# Mutations in a nanobody modelled against a Vibrio vulnificus DUF2513 protein

The target was a DUF2513 domain-containing protein from Vibrio vulnificus, and the sequence used may represent one domain of it. The binder was a 120-residue nanobody (VHH), numbered sequentially along its chain.

Target sequence: MTRDMALIRKLLIDIEGHPNKISRISYDEHTQEEVNYHISLMINAGLLDGTYRRSENVSSMAPSQIFINSITWSGHEVLDNLRKEDVWNIIKTEFKNDSIDTIVSVAKDLAIGFAKKKLTSLLDENKP

Starting nanobody: QVQLQESGGGLVQAGGSLRLSCAASGSTFGDLYIGWYRQAPGKQRELLASISSTGATIYADSVKDRFTISRDNAKNTVYLQINSLKPEDTAVYYCNSVNRESRPIYSDYWGQGTQVTVSS

This is the structural model for those sequences.
């Protein structure tokens, strides 16, 4: 099952927006298997605080059940960087097939770079 | 200024079904996070299901297999299909909307509610 960073980003946005613990989250354009698999990846990567139960079907890579308590501190940092449109536009085209750890690091570096560029522009606009 | 109007409640026999509607007006519907809540007499409001602006459907553990939330953006309406109804589902059902893109200030809006009564 292929990793989908657009789905991971949507999951972070929607989990942050939900005021309660989550036992099921679904999208029309994704299978429940696909969604649950990505949630397990995010828990294992430390982006979400939660648990999941593995499927009794040994051929299935997706959990049969998921339980999400919250987004972790690290998850919030990733979300804050990925929601920035300029950062996400680069990630979705240039880094979409990279590991979660690589994308987290790149998104942080891009956000820092854009912030430095913005700061430079604001300081240069201070003309007599 | 979002206005929400619930409809579709009523009296139903145990094991029956209802479809509740939440019609939204007065704002950009596609930006709204819509949740369905219920409140039985003497109890706290309970979140049942929500649908996000990105299309996620999210369910409370107590109702995840019996309730289905959906959205019709053309009609600015969110639906809650409630199946296999039990007497303990008797409550006033409310929809709520929040614009999650208005950080750090969130505006939330409530409808007036629709009564669902399940007889045994």
């Amino acid at each position: 099952m292929t990793r989908d960073m657009a789905l991971i980003r949507k999951l972070l946005i929607d989990i942050e927006g939900h005021p309660n613990k989550i036992s099921r989250i679904s999208y029309d354009e994704h299978t429940q298997e696909e969604v649950n698999y990505h949630i397990s990846l995010m828990i294992n990567a430390g982006l979400l605080d939660g648990t999941y139960r593995r499927s009794e079907n040994v051929s299935s890579m997706a959990p049969s059940q998921i339980f999400i308590n919250s987004i972790t501190w690290s998850g919030h940092e990733v979300l804050d960087n990925l929601r920035k449109e300029d950062v996400w536009n680069i990630i979705k085209t240039e880094f979409k097939n990279d590991s979660i750890d690589t994308i987290v690091s790149v998104a942080k570096d891009l956000a820092i770079g854009f912030a430095k560029k913005k700061l430079t522009s604001l300081l240069d606009e201070n003309k007599p | 200024q979002v206005q929400l109007q619930e409809s579709g409640g009523g009296l139903v026999q145990a094991g029956g079904s209802l479809r509740l509607s939440c019609a939204a007006s007065g704002s950009t519907f596609g930006d709204l996070y819509i949740g369905w809540y219920r409140q039985a007499p003497g109890k706290q409001r309970e979140l049942l299901a929500s649908i996000s602006s990105t299309g996620a459907t999210i369910y409370a553990d107590s109702v995840k297999d019996r309730f289905t939330i959906s959205r019709d953006n053309a009609k600015n309406t969110v639906y809650l299909q409630i199946n296999s109804l039990k007497p303990e589902d008797t409550a006033v059902y409310y929809c709520n909307s929040v614009n999650r893109e208005s950080r750090p200030i969130y505006s939330d809006y409530w409808g007036q509610g629709t009564q669902v009564t399940v007889s045994s």

The site on the target comprised a helix bearing D14, E16 and G17, the following loop from H18 to K21, and a strand from I22 to S26. The starting nanobody met it through CDR2, with further contacts from CDR1, CDR3 and the framework. All structures were predicted, and every effect described was computed from the modelled interface rather than measured.

Each mutant was made from, and compared with, the best design at that point, called the working design.

## G55N

With G55N introduced, the predicted verdict for binding was impairment. Binder G55, in CDR2, had only grazed target S26 and Y27, and the mutant could not be placed reliably on the target. Such faint contacts did not explain the result, although the loop may have needed the flexibility of glycine. The starting design was kept.

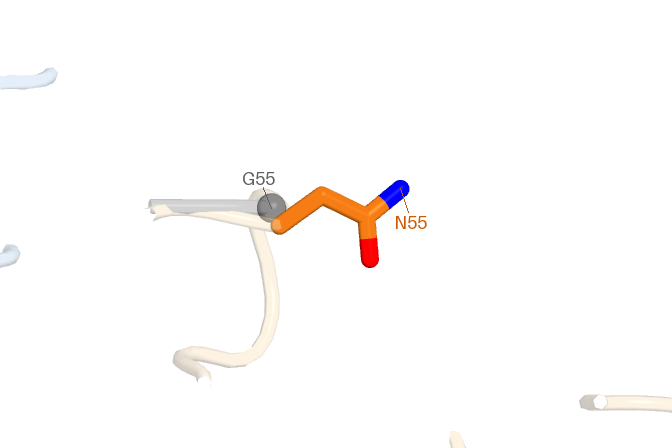
G55N is shown with no target residue near enough to draw; in the close-ups, old side chains are gray, new ones orange and target residues blue. Each close-up shows one of several predicted models, with close polar atoms joined by dashes; only those that persist from model to model count as bonds in the text.

## S50L and R100T

Given S50L and R100T, the model expected diminished binding. Binder S50 in CDR2 had hydrogen-bonded to target H18, while R100 in CDR3 had rested against target G17 and bonded to its backbone. Leucine has no hydroxyl and threonine lacks the reach of arginine, so either could have contributed. No dependable complex emerged, and both mutations were dropped.

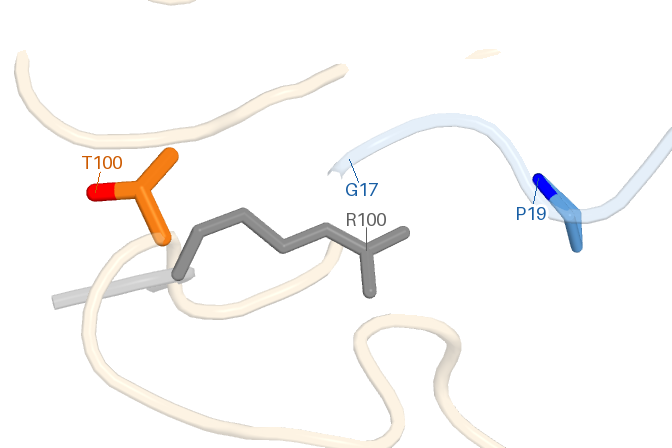
R100T is shown with target G17 and P19.

## Y33I and I58M

The model indicated that Y33I with I58M greatly strengthened the interface. In CDR1, binder Y33 had lain against target G17, H18 and P19 and hydrogen-bonded to H18, whereas I33 touched only G17. In CDR2, M58 kept the contacts of isoleucine with target H18, I22 and I25 and also reached D14. Target S23 gained backbone hydrogen bonds from binder Y59 and D61, and a contact with K64.

Flexible, unbranched methionine may have fitted the partly hydrophobic patch between helix and strand more closely, but its effect could not be separated from that of Y33I. The double mutant became the working design.

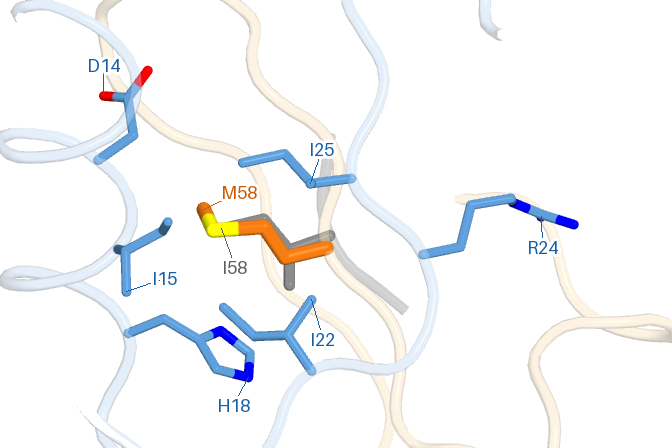
I58M is shown with target D14, I15, H18, I22, R24 and I25.

## T54S and M58L

Evaluation of T54S with M58L suggested much poorer binding to the target. Binder T54 in CDR2 had hydrogen-bonded to target D14, and M58 had spanned D14, H18, I22 and I25. Serine retains the hydroxyl but loses a methyl group, and leucine is hydrophobic but shorter and branched. Conservative as both changes were, the model found no convincing placement, and neither was kept.

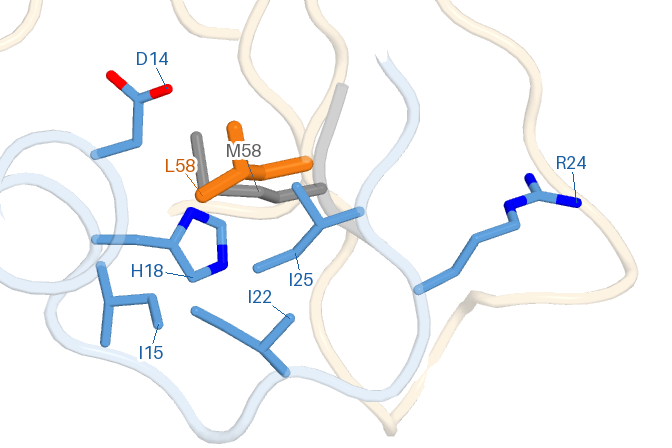
M58L is shown among target D14, I15, H18, I22, R24 and I25.

## A56G

In terms of predicted binding, A56G was an improvement over the working design. Binder A56 in CDR2 had pressed against target D14 and Y27, while glycine only brushed D14, S26 and Y27. Added contact therefore did not account for the gain. Removing the methyl group may have relieved crowding or let the loop settle beside the target strand. A56G was carried forward.

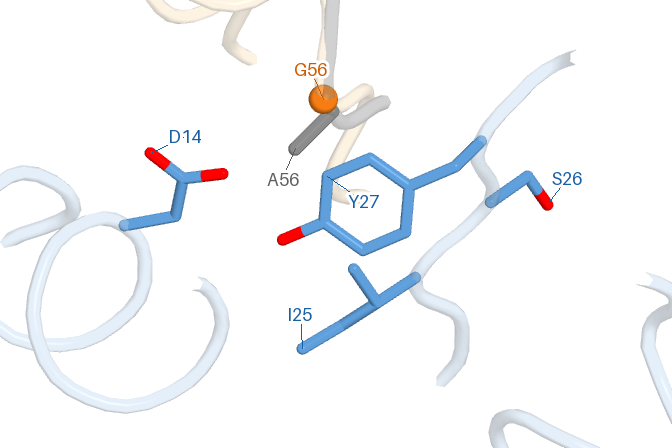
A56G is shown with target D14, I25, S26 and Y27.

## S50I and R100I

Once S50I and R100I were introduced, the computed verdict for binding was severe impairment. In the working design, binder S50 touched and hydrogen-bonded to target H18, and R100 formed a salt bridge with target E16, though near the like-charged R83. Isoleucine can supply neither polar interaction, which perhaps outweighed any relief from repulsion. The binding mode became uncertain, and the pair was discarded.

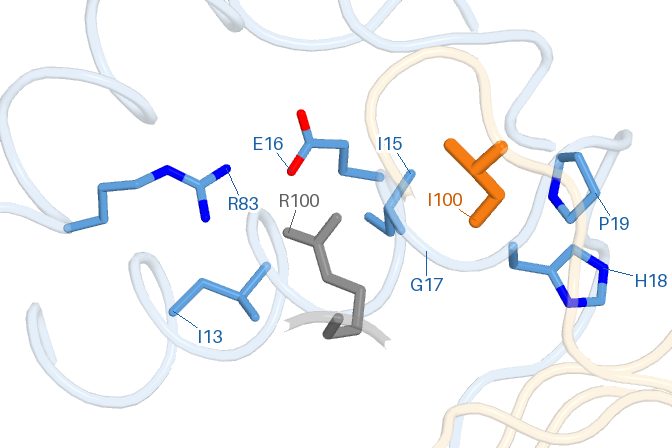
R100I is shown laid onto the earlier design's pose, with target residues including I13, E16, G17 and R83.

## Y59L

Given Y59L, the model expected greatly diminished binding. Binder Y59 in CDR2 had paired its backbone with those of target S23 and R24 and had lain against R24. Leucine could in principle make the same backbone bonds, yet no reliable complex was obtained. This suggested that the side chain mattered, perhaps by offering a flat surface to the arginine. Y59 was retained.

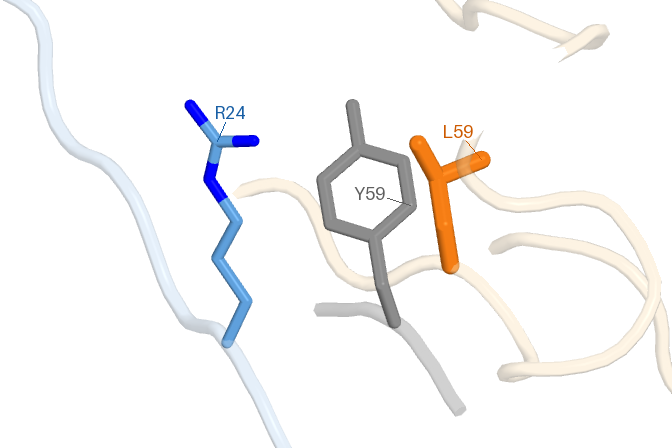
Y59L is shown with target R24.

## R103Q

According to the model, R103Q sharply weakened the interface. In the working design, binder R103 in CDR3 sat near the like-charged target R83, so a neutral residue might have been expected to help. Instead, the mutant had no well-defined position on the target, a result this contact did not explain. R103 had paired with target E16 in the starting design, so attraction to that acid may still have counted. The arginine stayed.

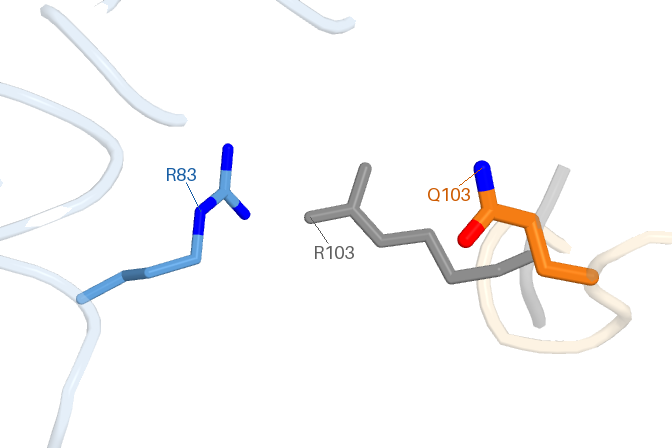
R103Q is shown with target R83.

## S50M and G56P

Assessment of S50M with G56P suggested far poorer binding. Methionine removed the hydroxyl with which binder S50 had bonded to target H18 and added bulk there. Proline imposed a rigid ring where binder G56 had skimmed target D14, S26 and Y27. Either change could have disturbed the seating of CDR2, and the model settled on no clear arrangement. The working design was unchanged.

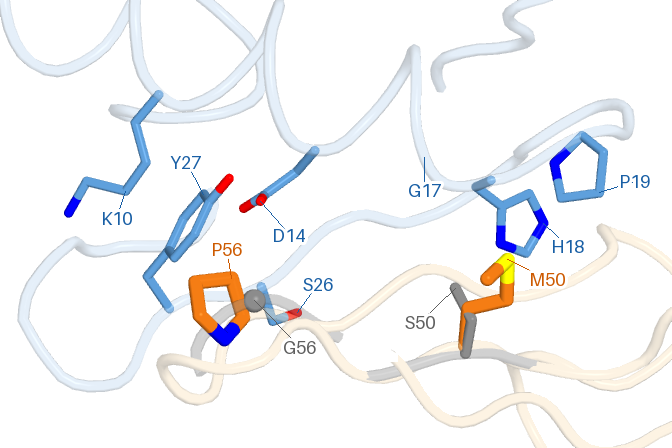
S50M and G56P are shown laid onto the earlier design's pose, with target residues including D14, H18, S26 and Y27.

## G56Q

For predicted binding, G56Q was a large step backward from the working design. The nanobody adopted a different pose, in which Q56 lightly touched target T93 instead of lying near D14, S26 and Y27. Together with the gain from A56G, this implied that the original pose left little room for a side chain here. G56 was kept.

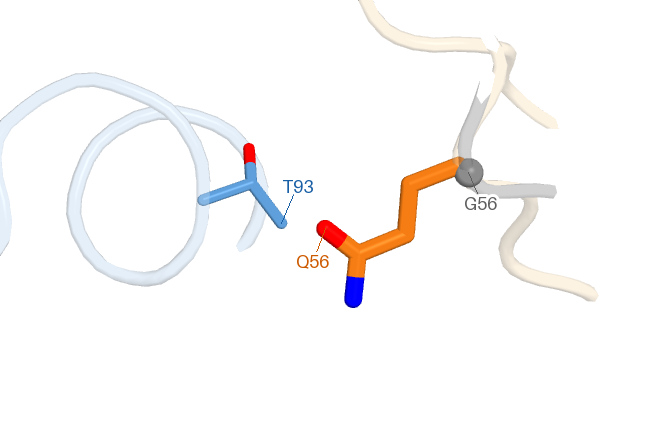
G56Q is shown with target T93, with the earlier binder laid onto the mutant's pose.

## S52T

With S52T in place, the predicted verdict for binding was marked impairment. Binder S52 in CDR2 had sat against target D14 and hydrogen-bonded to it. Threonine also carries a hydroxyl, but its extra methyl group may have crowded the aspartate or turned the hydroxyl away. The mutant could not be docked with confidence and was set aside.

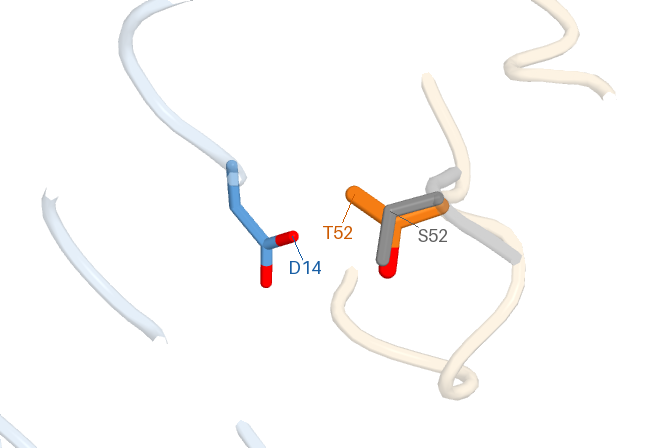
S52T is shown with target D14.

## Y59F and R103I

Given Y59F and R103I, the model expected much reduced binding. Binder F59 preserved the backbone bonds to target S23 and R24 but lost the close contact that tyrosine had made with R24. Binder I103 was uncharged and only grazed target R83. The tyrosine hydroxyl may have mattered, but R103Q had been damaging alone, so the loss could not be assigned to Y59F. Neither mutation was adopted.

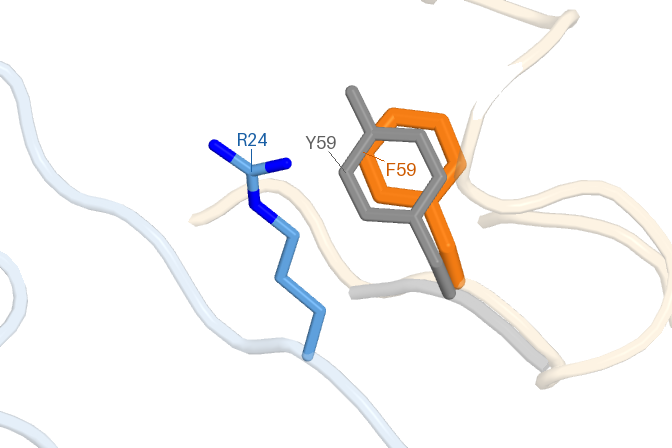
Y59F is shown with target R24.

## Y59G and Y106A

The model indicated that Y59G with Y106A severely weakened the interface, and it gave no trustworthy complex. Glycine removed the ring of binder Y59 that had lain against target R24. Binder Y106 in CDR3 had made no consistent target contact, so any effect of Y106A was presumably indirect. This mutant did not separate the two changes, and both tyrosines were retained.

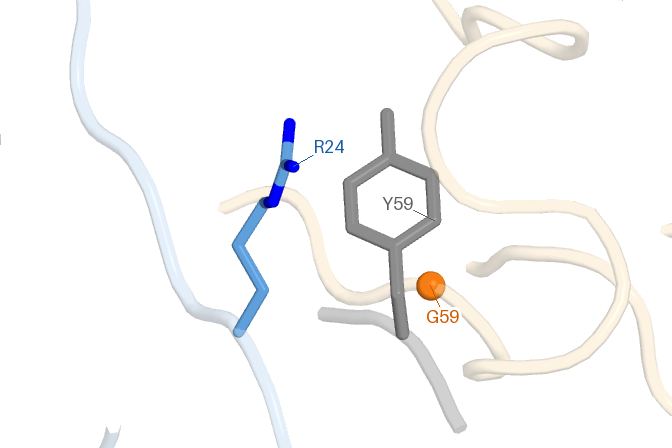
Y59G is shown with target R24.

## S50Q and R100H

Modelling S50Q with R100H suggested substantially poorer binding. Glutamine can form hydrogen bonds, but it is much longer than binder S50, which sat directly against target H18. Histidine is shorter than binder R100 and mostly neutral, making it a poor substitute in the salt bridge with target E16. Polarity at both positions thus seemed insufficient. The mutant's placement was unresolved, and it was not kept.

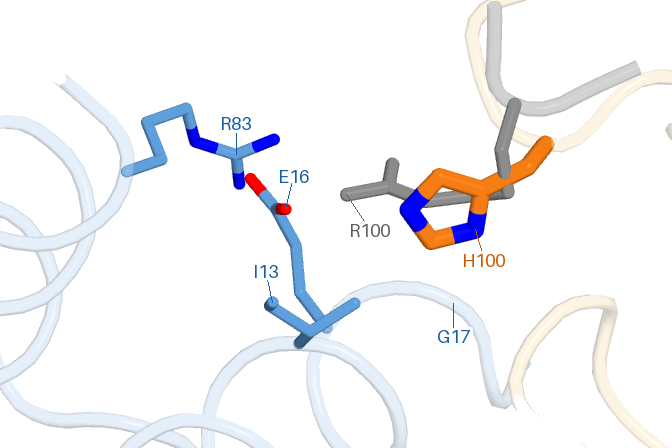
R100H is shown with target I13, E16, G17 and R83.

## T57R

In terms of computed binding, T57R was an improvement over the working design. Binder T57 in CDR2 had formed a backbone hydrogen bond with that of target S26. Arginine kept this bond, laid its side chain along S26 and formed a salt bridge with target D28, in the loop beyond the strand. Its length and charge probably allowed it to extend the interface without disturbing the backbone pairing. T57R joined the working design.

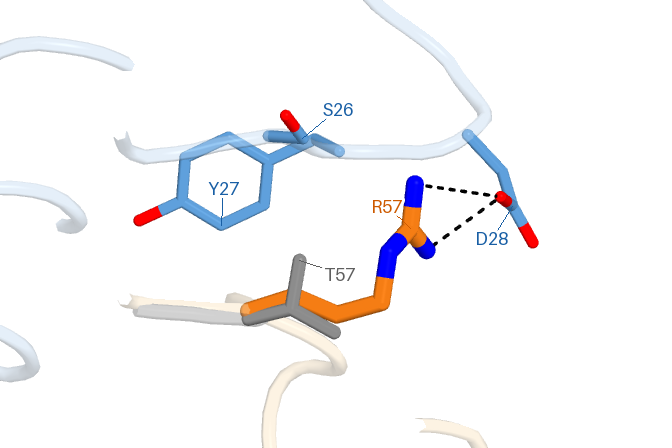
T57R is shown with target S26, Y27 and D28.

## G56P

When G56P was introduced alone, the predicted verdict for binding was severe impairment. Binder G56 had passed lightly over target D14, S26 and Y27, whereas the proline mutant yielded no credible complex. Proline was therefore harmful without S50M. As alanine and glutamine had also fared worse than glycine, the position appeared to need minimal bulk, backbone freedom or both. G56 remained.

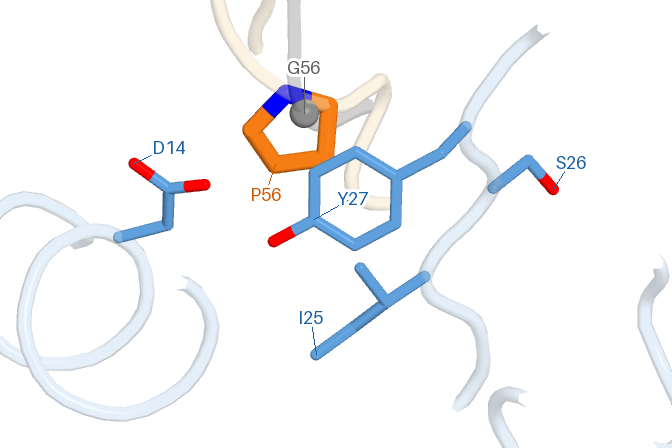
G56P is shown with target D14, I25, S26 and Y27.

## Y59G

Given Y59G alone, the model expected greatly diminished binding. Binder G59 still paired with the backbone of target S23 and R24, but the side-chain contact with R24 was gone. Binder R57 also lost its close contact with target S26, and K64 lost both its contact with S23 and its backbone hydrogen bond to R24. The tyrosine thus appeared to support neighbouring contacts along the strand, and it was retained.

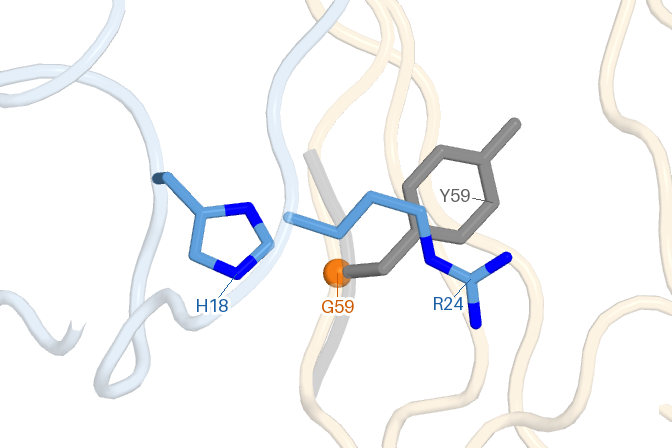
Y59G is shown with target H18 and R24.

## The final design

The best design carried Y33I, A56G, T57R and I58M. It was predicted to bind far better than the starting nanobody, and its interface was modelled with confidence.

Final nanobody: QVQLQESGGGLVQAGGSLRLSCAASGSTFGDLIIGWYRQAPGKQRELLASISSTGGRMYADSVKDRFTISRDNAKNTVYLQINSLKPEDTAVYYCNSVNRESRPIYSDYWGQGTQVTVSS

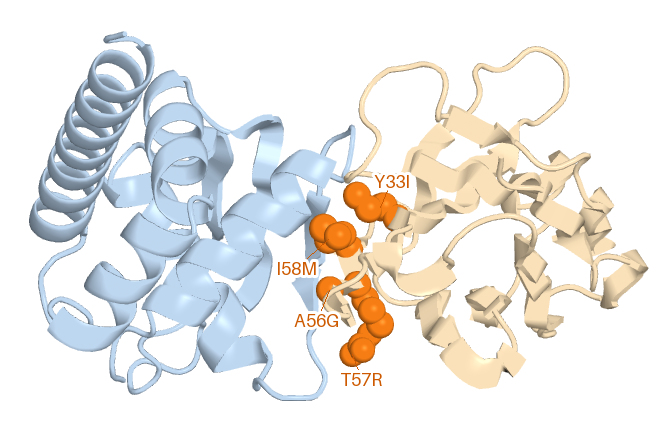
The whole final complex is shown with the target in pale blue, the binder in pale orange and the side chains that differ from the start as orange spheres.

## What the predictions favored

The predictions favored a CDR2 that paired with the target strand, through binder R57 at S26 and Y59 at S23 and R24, supported by framework D61 and K64. Position 57 benefited from a long, positive side chain reaching target D28, and position 59 did best as tyrosine. Flexible, hydrophobic M58 covered target H18, I22 and I25, although its benefit was seen only together with the smaller I33 against G17.

At the helix and loop, the favored design had small hydroxyl residues, with binder S52 and T54 bonding to target D14 and S50 to H18, while framework L47 lay against H18, P19 and N20. Both CDR3 arginines were retained, with R100 finally bonding to the backbone of target I13 and R103 pairing with E16. The evidence for binder positions 50, 54 and 100 came only from double mutants.

The predictions argued against adding a side chain at binder position 55 or 56, branching at 52, replacing the tyrosine at 59 and removing the charge at 103.